Engineer: The target is an antibiotic biosynthesis monooxygenase from Pseudoduganella: MSTLINVASFHARPGQSAALGSALLSLVPQSRAEPGNVQYDICQAIDAPDTWLVFEQWRSRGDFDFHMSTPYVTQFLAAVPDLCDGEPDLRSYTLRSRDTGEQTRPI

The starting binder is a nanobody: QVQLQESGGGLVQAGGSLRLSCAASGSLLSFNLLGWYRQAPGKQRELVAVINPVRANYADSVKGRFTISRDNAKNTVYLQMDSLRPEDTAVYYCNALEYGGSFRQYWGQGTQVTVSS

Where do they meet?

Analyst: Every structure and binding effect here is inferred by computation, not observed. Numbering runs sequentially along each chain, without an antibody scheme. The target offers a helical surface, including F64, D65, M68, S69, T74 and L77, beside a loop and strand running from E87 to R91. The binder's CDR1, CDR2 and framework lie against the helical part. In its CDR3, Y99 also meets that surface, while G101, F103 and R104 reach the loop and strand.

Engineer: Taking the best design so far as the parent, what do the binder swaps Y99N and G101L do?

Analyst: They are predicted to weaken binding greatly. Y99 rests against target F64 and M68 and hydrogen-bonds to D65, whereas asparagine only grazes target R61. The backbone hydrogen bond from G101 to target L90 also disappears. Either loss could matter.

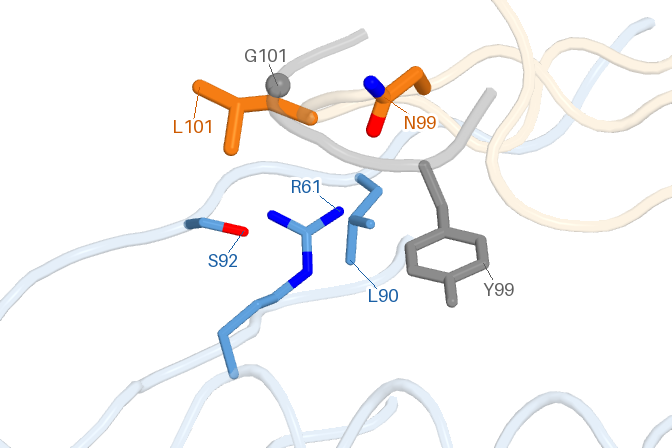
Y99N and G101L near target R61, L90 and S92, with the old binder laid onto the new pose, old side chains gray, new ones orange and target residues blue. Only one of the repeated predictions is pictured each time, with dashes for its possible hydrogen bonds; the description keeps to bonds found in a majority of the models.

Engineer: What about Y99M with G101K?

Analyst: Predicted binding again diminishes sharply. Lysine keeps the backbone bond to target L90, and methionine contacts target F64, M68 and L90, but the hydrogen bond to D65 is gone. Hydrophobic contact alone may not replace tyrosine, though the lysine could also carry a cost.

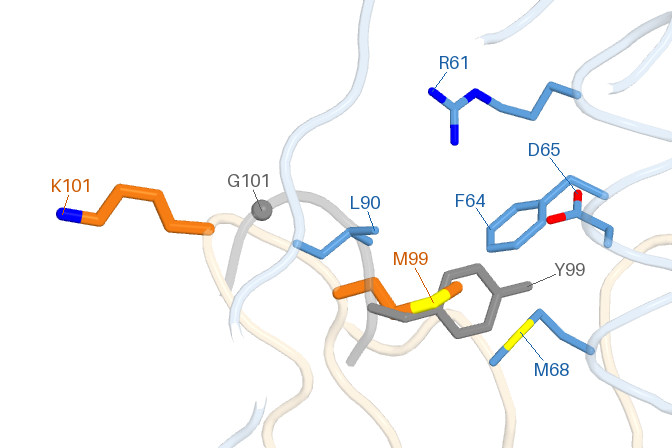
Y99M and G101K beside target R61, F64, D65, M68 and L90.

Engineer: And L33R, V50L, L97V and R104Y together?

Analyst: This mutant is predicted to weaken binding severely. It cannot be placed reliably, so its contacts are unknown. In the parent, L33 and V50 sit against target S69, and R104 forms a salt bridge with target E87 that tyrosine could not reproduce.

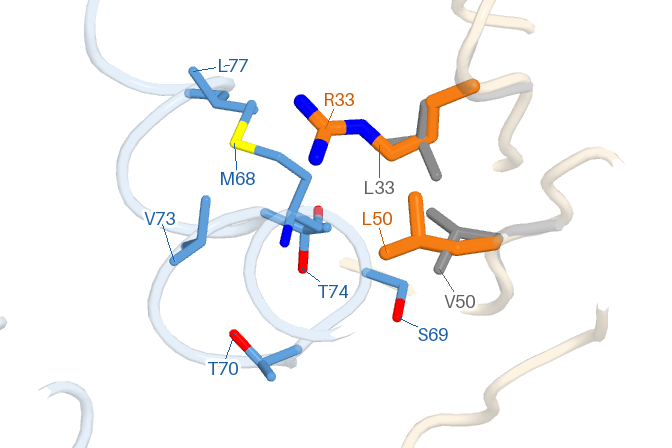
L33R and V50L laid onto the parent's pose, near target M68, S69, T74 and L77.

Engineer: How do G100D and F103I fare?

Analyst: They are predicted to strengthen binding, and this mutant becomes the parent. G100 has no steady partner, while aspartate forms a salt bridge with target R61. F103 lies against target L77 and P88; isoleucine contacts P88 and L90 and adds a backbone hydrogen bond to P88. The smaller side chain may let the backbones approach, but the two swaps' contributions cannot be separated.

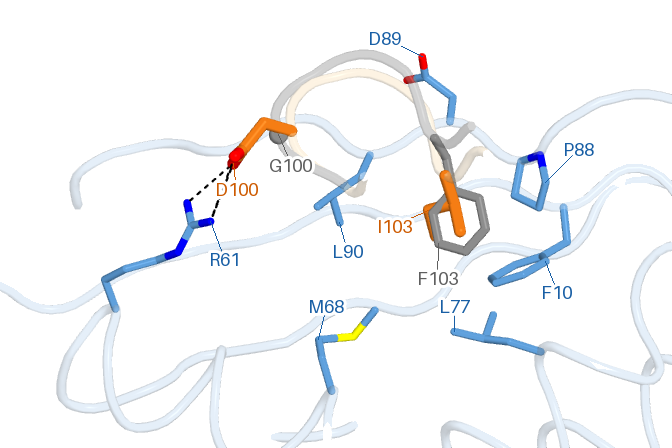
F103I and G100D with target R61, L77, P88 and L90 among the surrounding residues.

Engineer: What does P53D do alone?

Analyst: It is predicted to boost binding and is carried forward. Neither residue at this CDR2 position touches the target consistently, and binder V50 and I103 each lose some packing, so the contacts do not explain the gain.

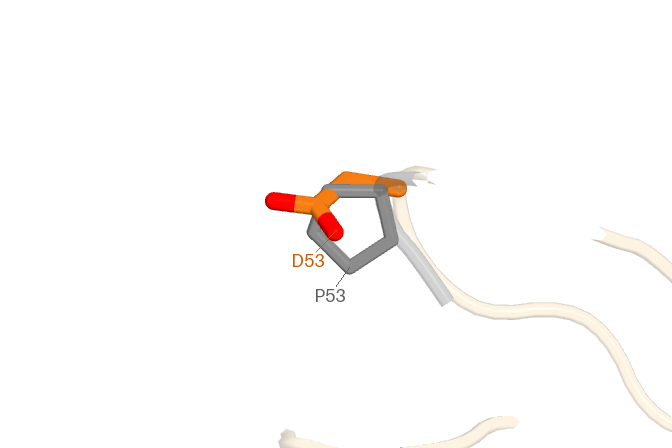
P53D, with no target residue close enough to draw.

Engineer: Suppose CDR3 takes L97M, G101P, S102N and R104P.

Analyst: Binding is predicted to weaken greatly, and the binder adopts a different pose. P101 meets target L77, V80 and P88 in place of the backbone bond to L90, while P104 loses the salt bridge to target E87. Proline lacks a backbone amide hydrogen and restricts loop shape, which may account for the rearrangement.

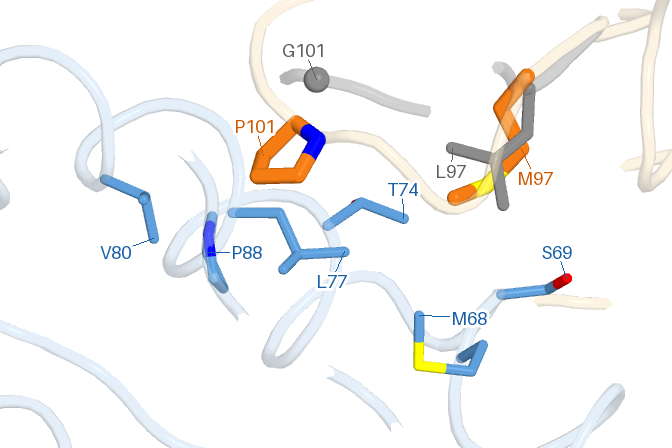
G101P and L97M near target M68, L77, V80 and P88, with the old binder laid onto the new pose.

Engineer: What happens with L33W and G101T?

Analyst: The pair is predicted to diminish binding. In CDR1, tryptophan extends leucine's contact with target S69 to D65 and M68. Threonine keeps the bond to target L90 and adds one to R91. However, framework residues Y37, R45 and L47 lose contacts with target A78, Q75 and T74, respectively, so the bulky ring may shift the framework.

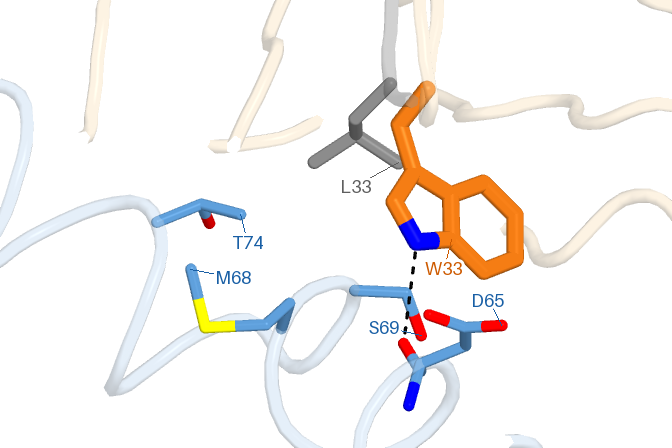
L33W beside target D65, M68, S69 and T74.

Engineer: And Y58A with R104H?

Analyst: Weaker binding is predicted. Histidine hydrogen-bonds to target E87 but lacks arginine's salt bridge, consistent with its mostly neutral side chain. In CDR2, alanine gives up a glancing contact with target P71, and neighboring N57 loses its hydrogen bonds to target S69. Either region could be responsible.

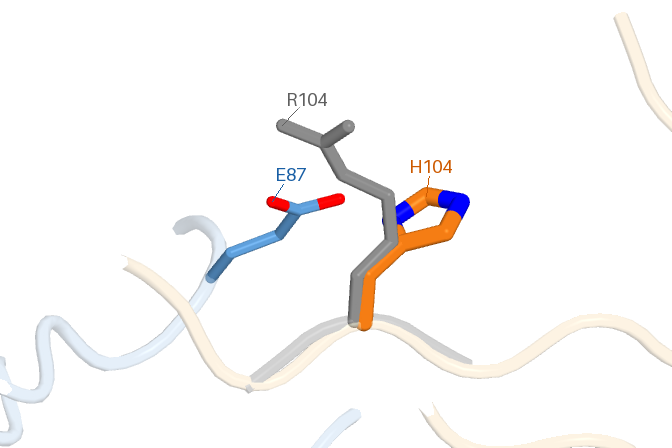
R104H beside target E87.

Engineer: What comes of L28I, L97I, G101T and R104K?

Analyst: Together they are predicted to strengthen binding, and all four pass into the parent. T101 retains the backbone bond to target L90 and adds one from its own backbone to R91. I97 rests on target L77 as leucine does, and position 28 has no steady contact. K104 still touches target E87, which now also hydrogen-bonds to binder S102. The salt bridges to target E87 and R61 both vanish, so neither appears essential.

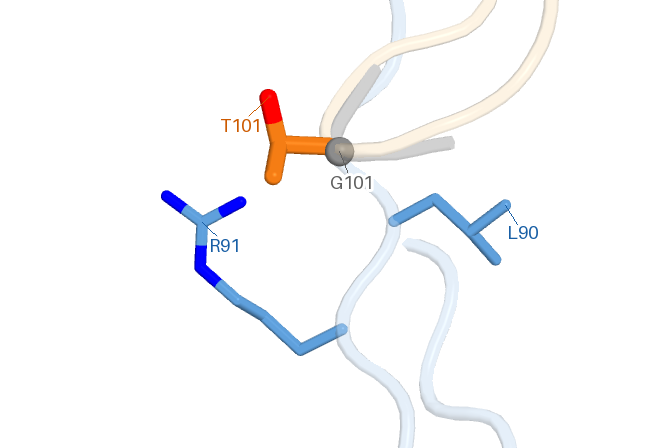
G101T beside target L90 and R91.

Engineer: How about L33I, Y99N, S102N and Q105H?

Analyst: They are predicted to diminish binding drastically. No dependable pose emerges to show why. The swaps alter residues that cover target M68 and hydrogen-bond to D65, E87 and the backbone of L77, putting several anchors at risk together.

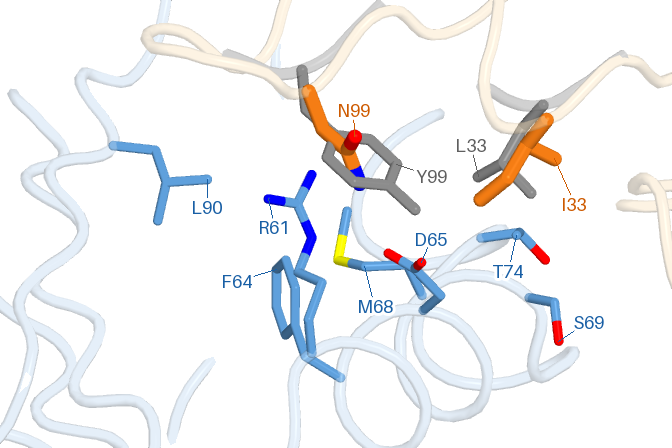
Y99N and L33I with target F64, D65, M68, S69 and L90.

Engineer: And T101M by itself?

Analyst: Predicted binding is essentially unchanged, and the parent keeps threonine. Methionine preserves the backbone bond to target L90 but drops the one to R91. That suggests the R91 bond is dispensable and this position has room for different side chains.

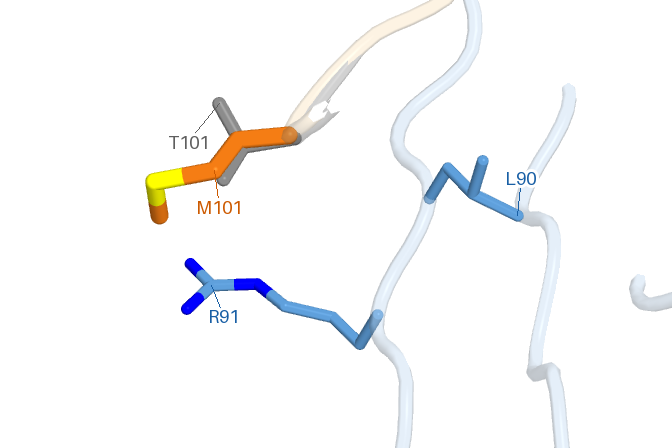
T101M next to target L90 and R91.

Engineer: What do Y99A and D100S give?

Analyst: A large weakening of binding is predicted. Alanine cannot reproduce tyrosine's packing against target F64, M68 and L90 or its bond to D65, and the framework loses its bonds to target Q75. Position 100 only brushes target L90 before and after, making the missing tyrosine the likelier cause.

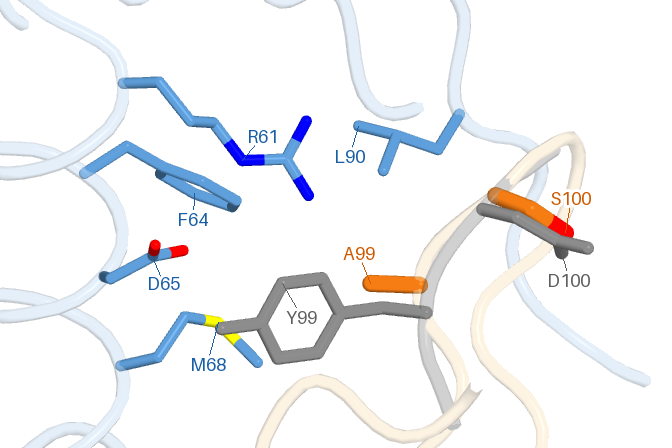
Y99A and D100S near target R61, F64, D65, M68 and L90.

Engineer: Consider L33G, N52D, S102N and I103Y.

Analyst: That combination is predicted to weaken binding severely, and its placement is too uncertain to assign contacts. Glycine removes the side chain lying against target M68 and S69, while tyrosine may crowd the space I103 fills by target L77 and P88.

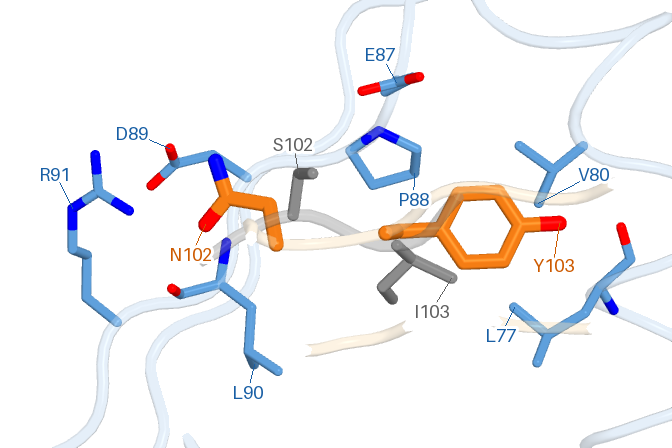
I103Y and S102N laid onto the parent's pose, near target L77, E87, P88 and L90.

Engineer: What about N57M and S102I?

Analyst: Binding is expected to stay about level, so the parent stands. M57 trades asparagine's contacts with target S69 and P71 for packing against F66. I102 touches target E87 without serine's hydrogen bond, while binder K104 gains a salt bridge there. The gains and losses may cancel.

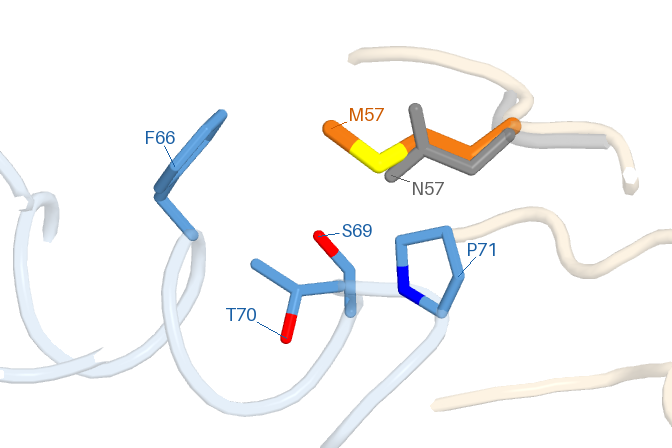
N57M among target F66, S69, T70 and P71.

Engineer: And V50I with Y99D?

Analyst: These swaps are predicted to diminish binding greatly, leaving no trustworthy pose. In the parent's arrangement, aspartate would put a negative charge near target D65 and the hydrophobic F64 and M68, a plausible mismatch. Enlarging V50, which touches target T74, could contribute too.

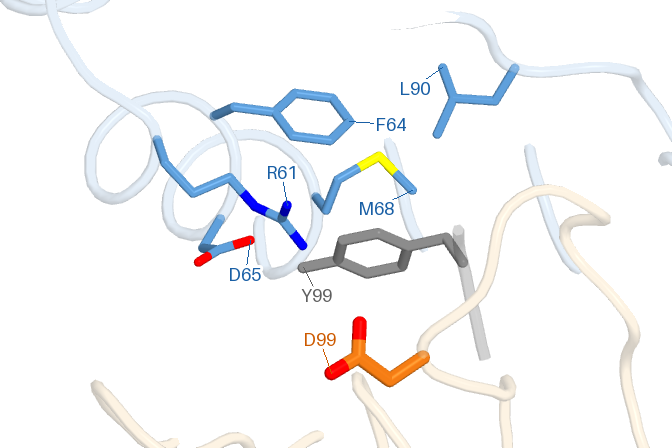
Y99D laid onto the parent's pose, beside target R61, F64, D65, M68 and L90.

Engineer: How does the mutant with D100G and S102T compare?

Analyst: Its predicted binding matches the parent's closely, and neither swap is kept. Threonine, which shares serine's hydroxyl, maintains the hydrogen bond to target E87. Glycine, like aspartate, merely skims target L90, so the charge at binder position 100 seems unnecessary in this background.

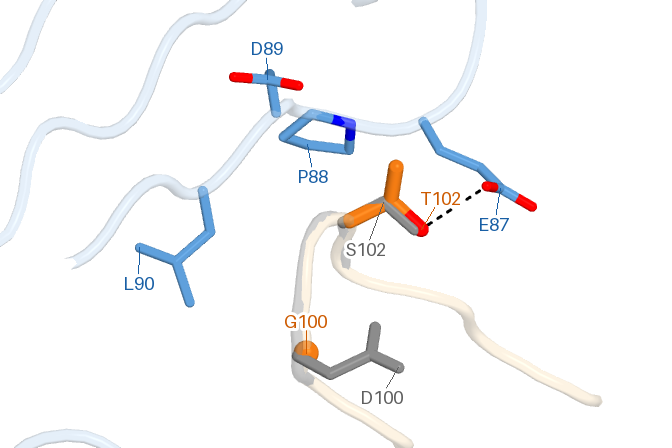
S102T and D100G alongside target E87, P88, D89 and L90.

Engineer: What follows from R55I and Y99N?

Analyst: Binding is predicted to weaken substantially. I55 preserves arginine's contact with target F66. N99 retains only target L90, losing F64, M68 and D65, and binder L33 also loses M68. The pattern again points toward the tyrosine.

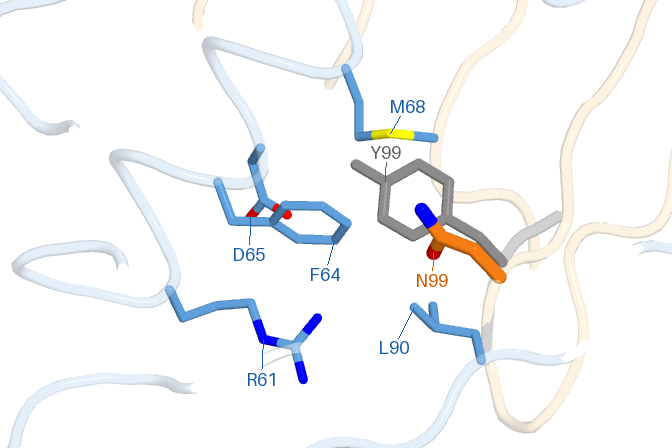
Y99N with target R61, F64, D65, M68 and L90.

Engineer: And I97Y, Y99V, D100S and S102T?

Analyst: They are predicted to diminish binding. V99 scarcely reaches target M68 and L90, T102 makes no hydrogen bond to target E87 here, and position 100 stays marginal. Y97 keeps the contact with target L77 and adds a bond to the backbone of A78, which may soften the loss relative to other mutants lacking Y99.

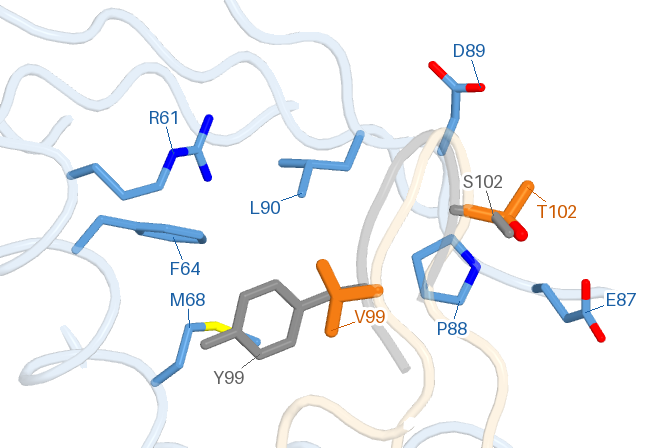
Y99V and S102T near target F64, M68, E87 and L90.

Engineer: What do Y58M and Q105F do?

Analyst: They are predicted to weaken binding sharply. Phenylalanine lies against target L77 and V80, but its ring cannot supply glutamine's hydrogen bond to the L77 backbone. M58 loses a faint contact with target P71, and binder T101 loses its bond to target R91. Both mutants replacing Y58 fare worse, so Q105F cannot take all the blame.

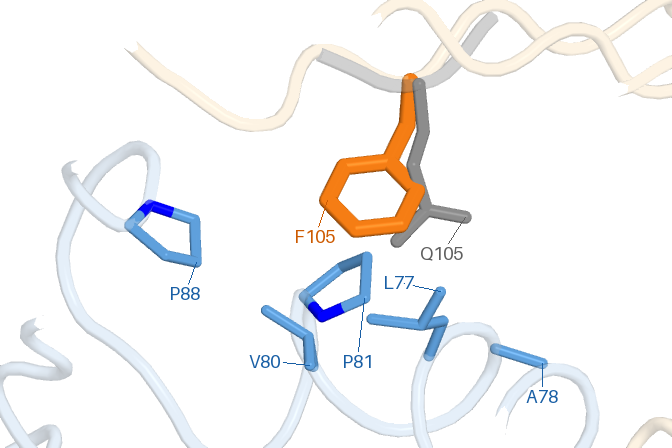
Q105F beside target L77, A78, V80, P81 and P88.

Engineer: Which design is best overall?

Analyst: The one carrying L28I, P53D, L97I, G100D, G101T, F103I and R104K. Together these swaps are predicted to strengthen binding greatly over the start, with a confidently modelled interface.

Its sequence is: QVQLQESGGGLVQAGGSLRLSCAASGSILSFNLLGWYRQAPGKQRELVAVINDVRANYADSVKGRFTISRDNAKNTVYLQMDSLRPEDTAVYYCNAIEYDTSIKQYWGQGTQVTVSS

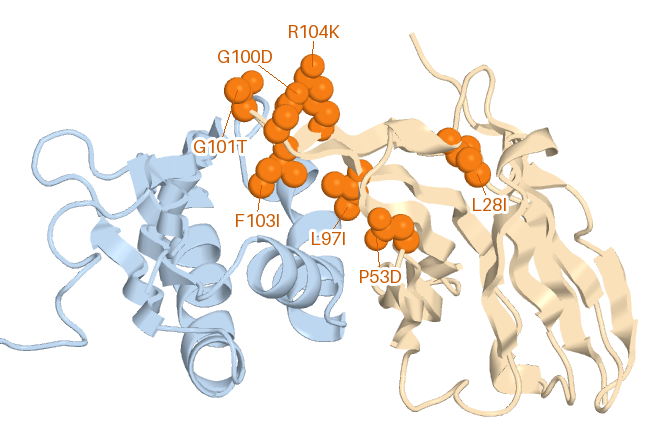
The final complex, with the target pale blue, the binder pale orange and side chains that differ from the start as orange spheres.

Engineer: So what does this target want from a binder?

Analyst: The predictions favor a CDR3 that links the helical surface to the neighboring strand. Binder position 99 appears to want tyrosine, whose ring covers target F64, M68 and L90 while it hydrogen-bonds to D65. Every mutant replacing it has weaker predicted binding, although none changes it alone. Isoleucines at binder 97 and 103 suit target L77, and glutamine at 105 bonds to that residue's backbone. Binder 101 and 103 pair their backbones with target L90 and P88.

Outside CDR3, the favored binder keeps L33 and V50 as modest hydrophobic contacts, with Y37, R45, L47 and W107 along target P71 to A78. Aspartate at binder 53 helps for reasons the contacts leave open. Binder positions 57 and 100 to 102 tolerate some variety, and either arginine or lysine at 104 suits target E87.

The predictions argue against losing Y99 and, more tentatively because the swaps come in groups, against prolines in CDR3, replacing L33 or Y58, and trading the hydrogen bond of Q105 for hydrophobic bulk.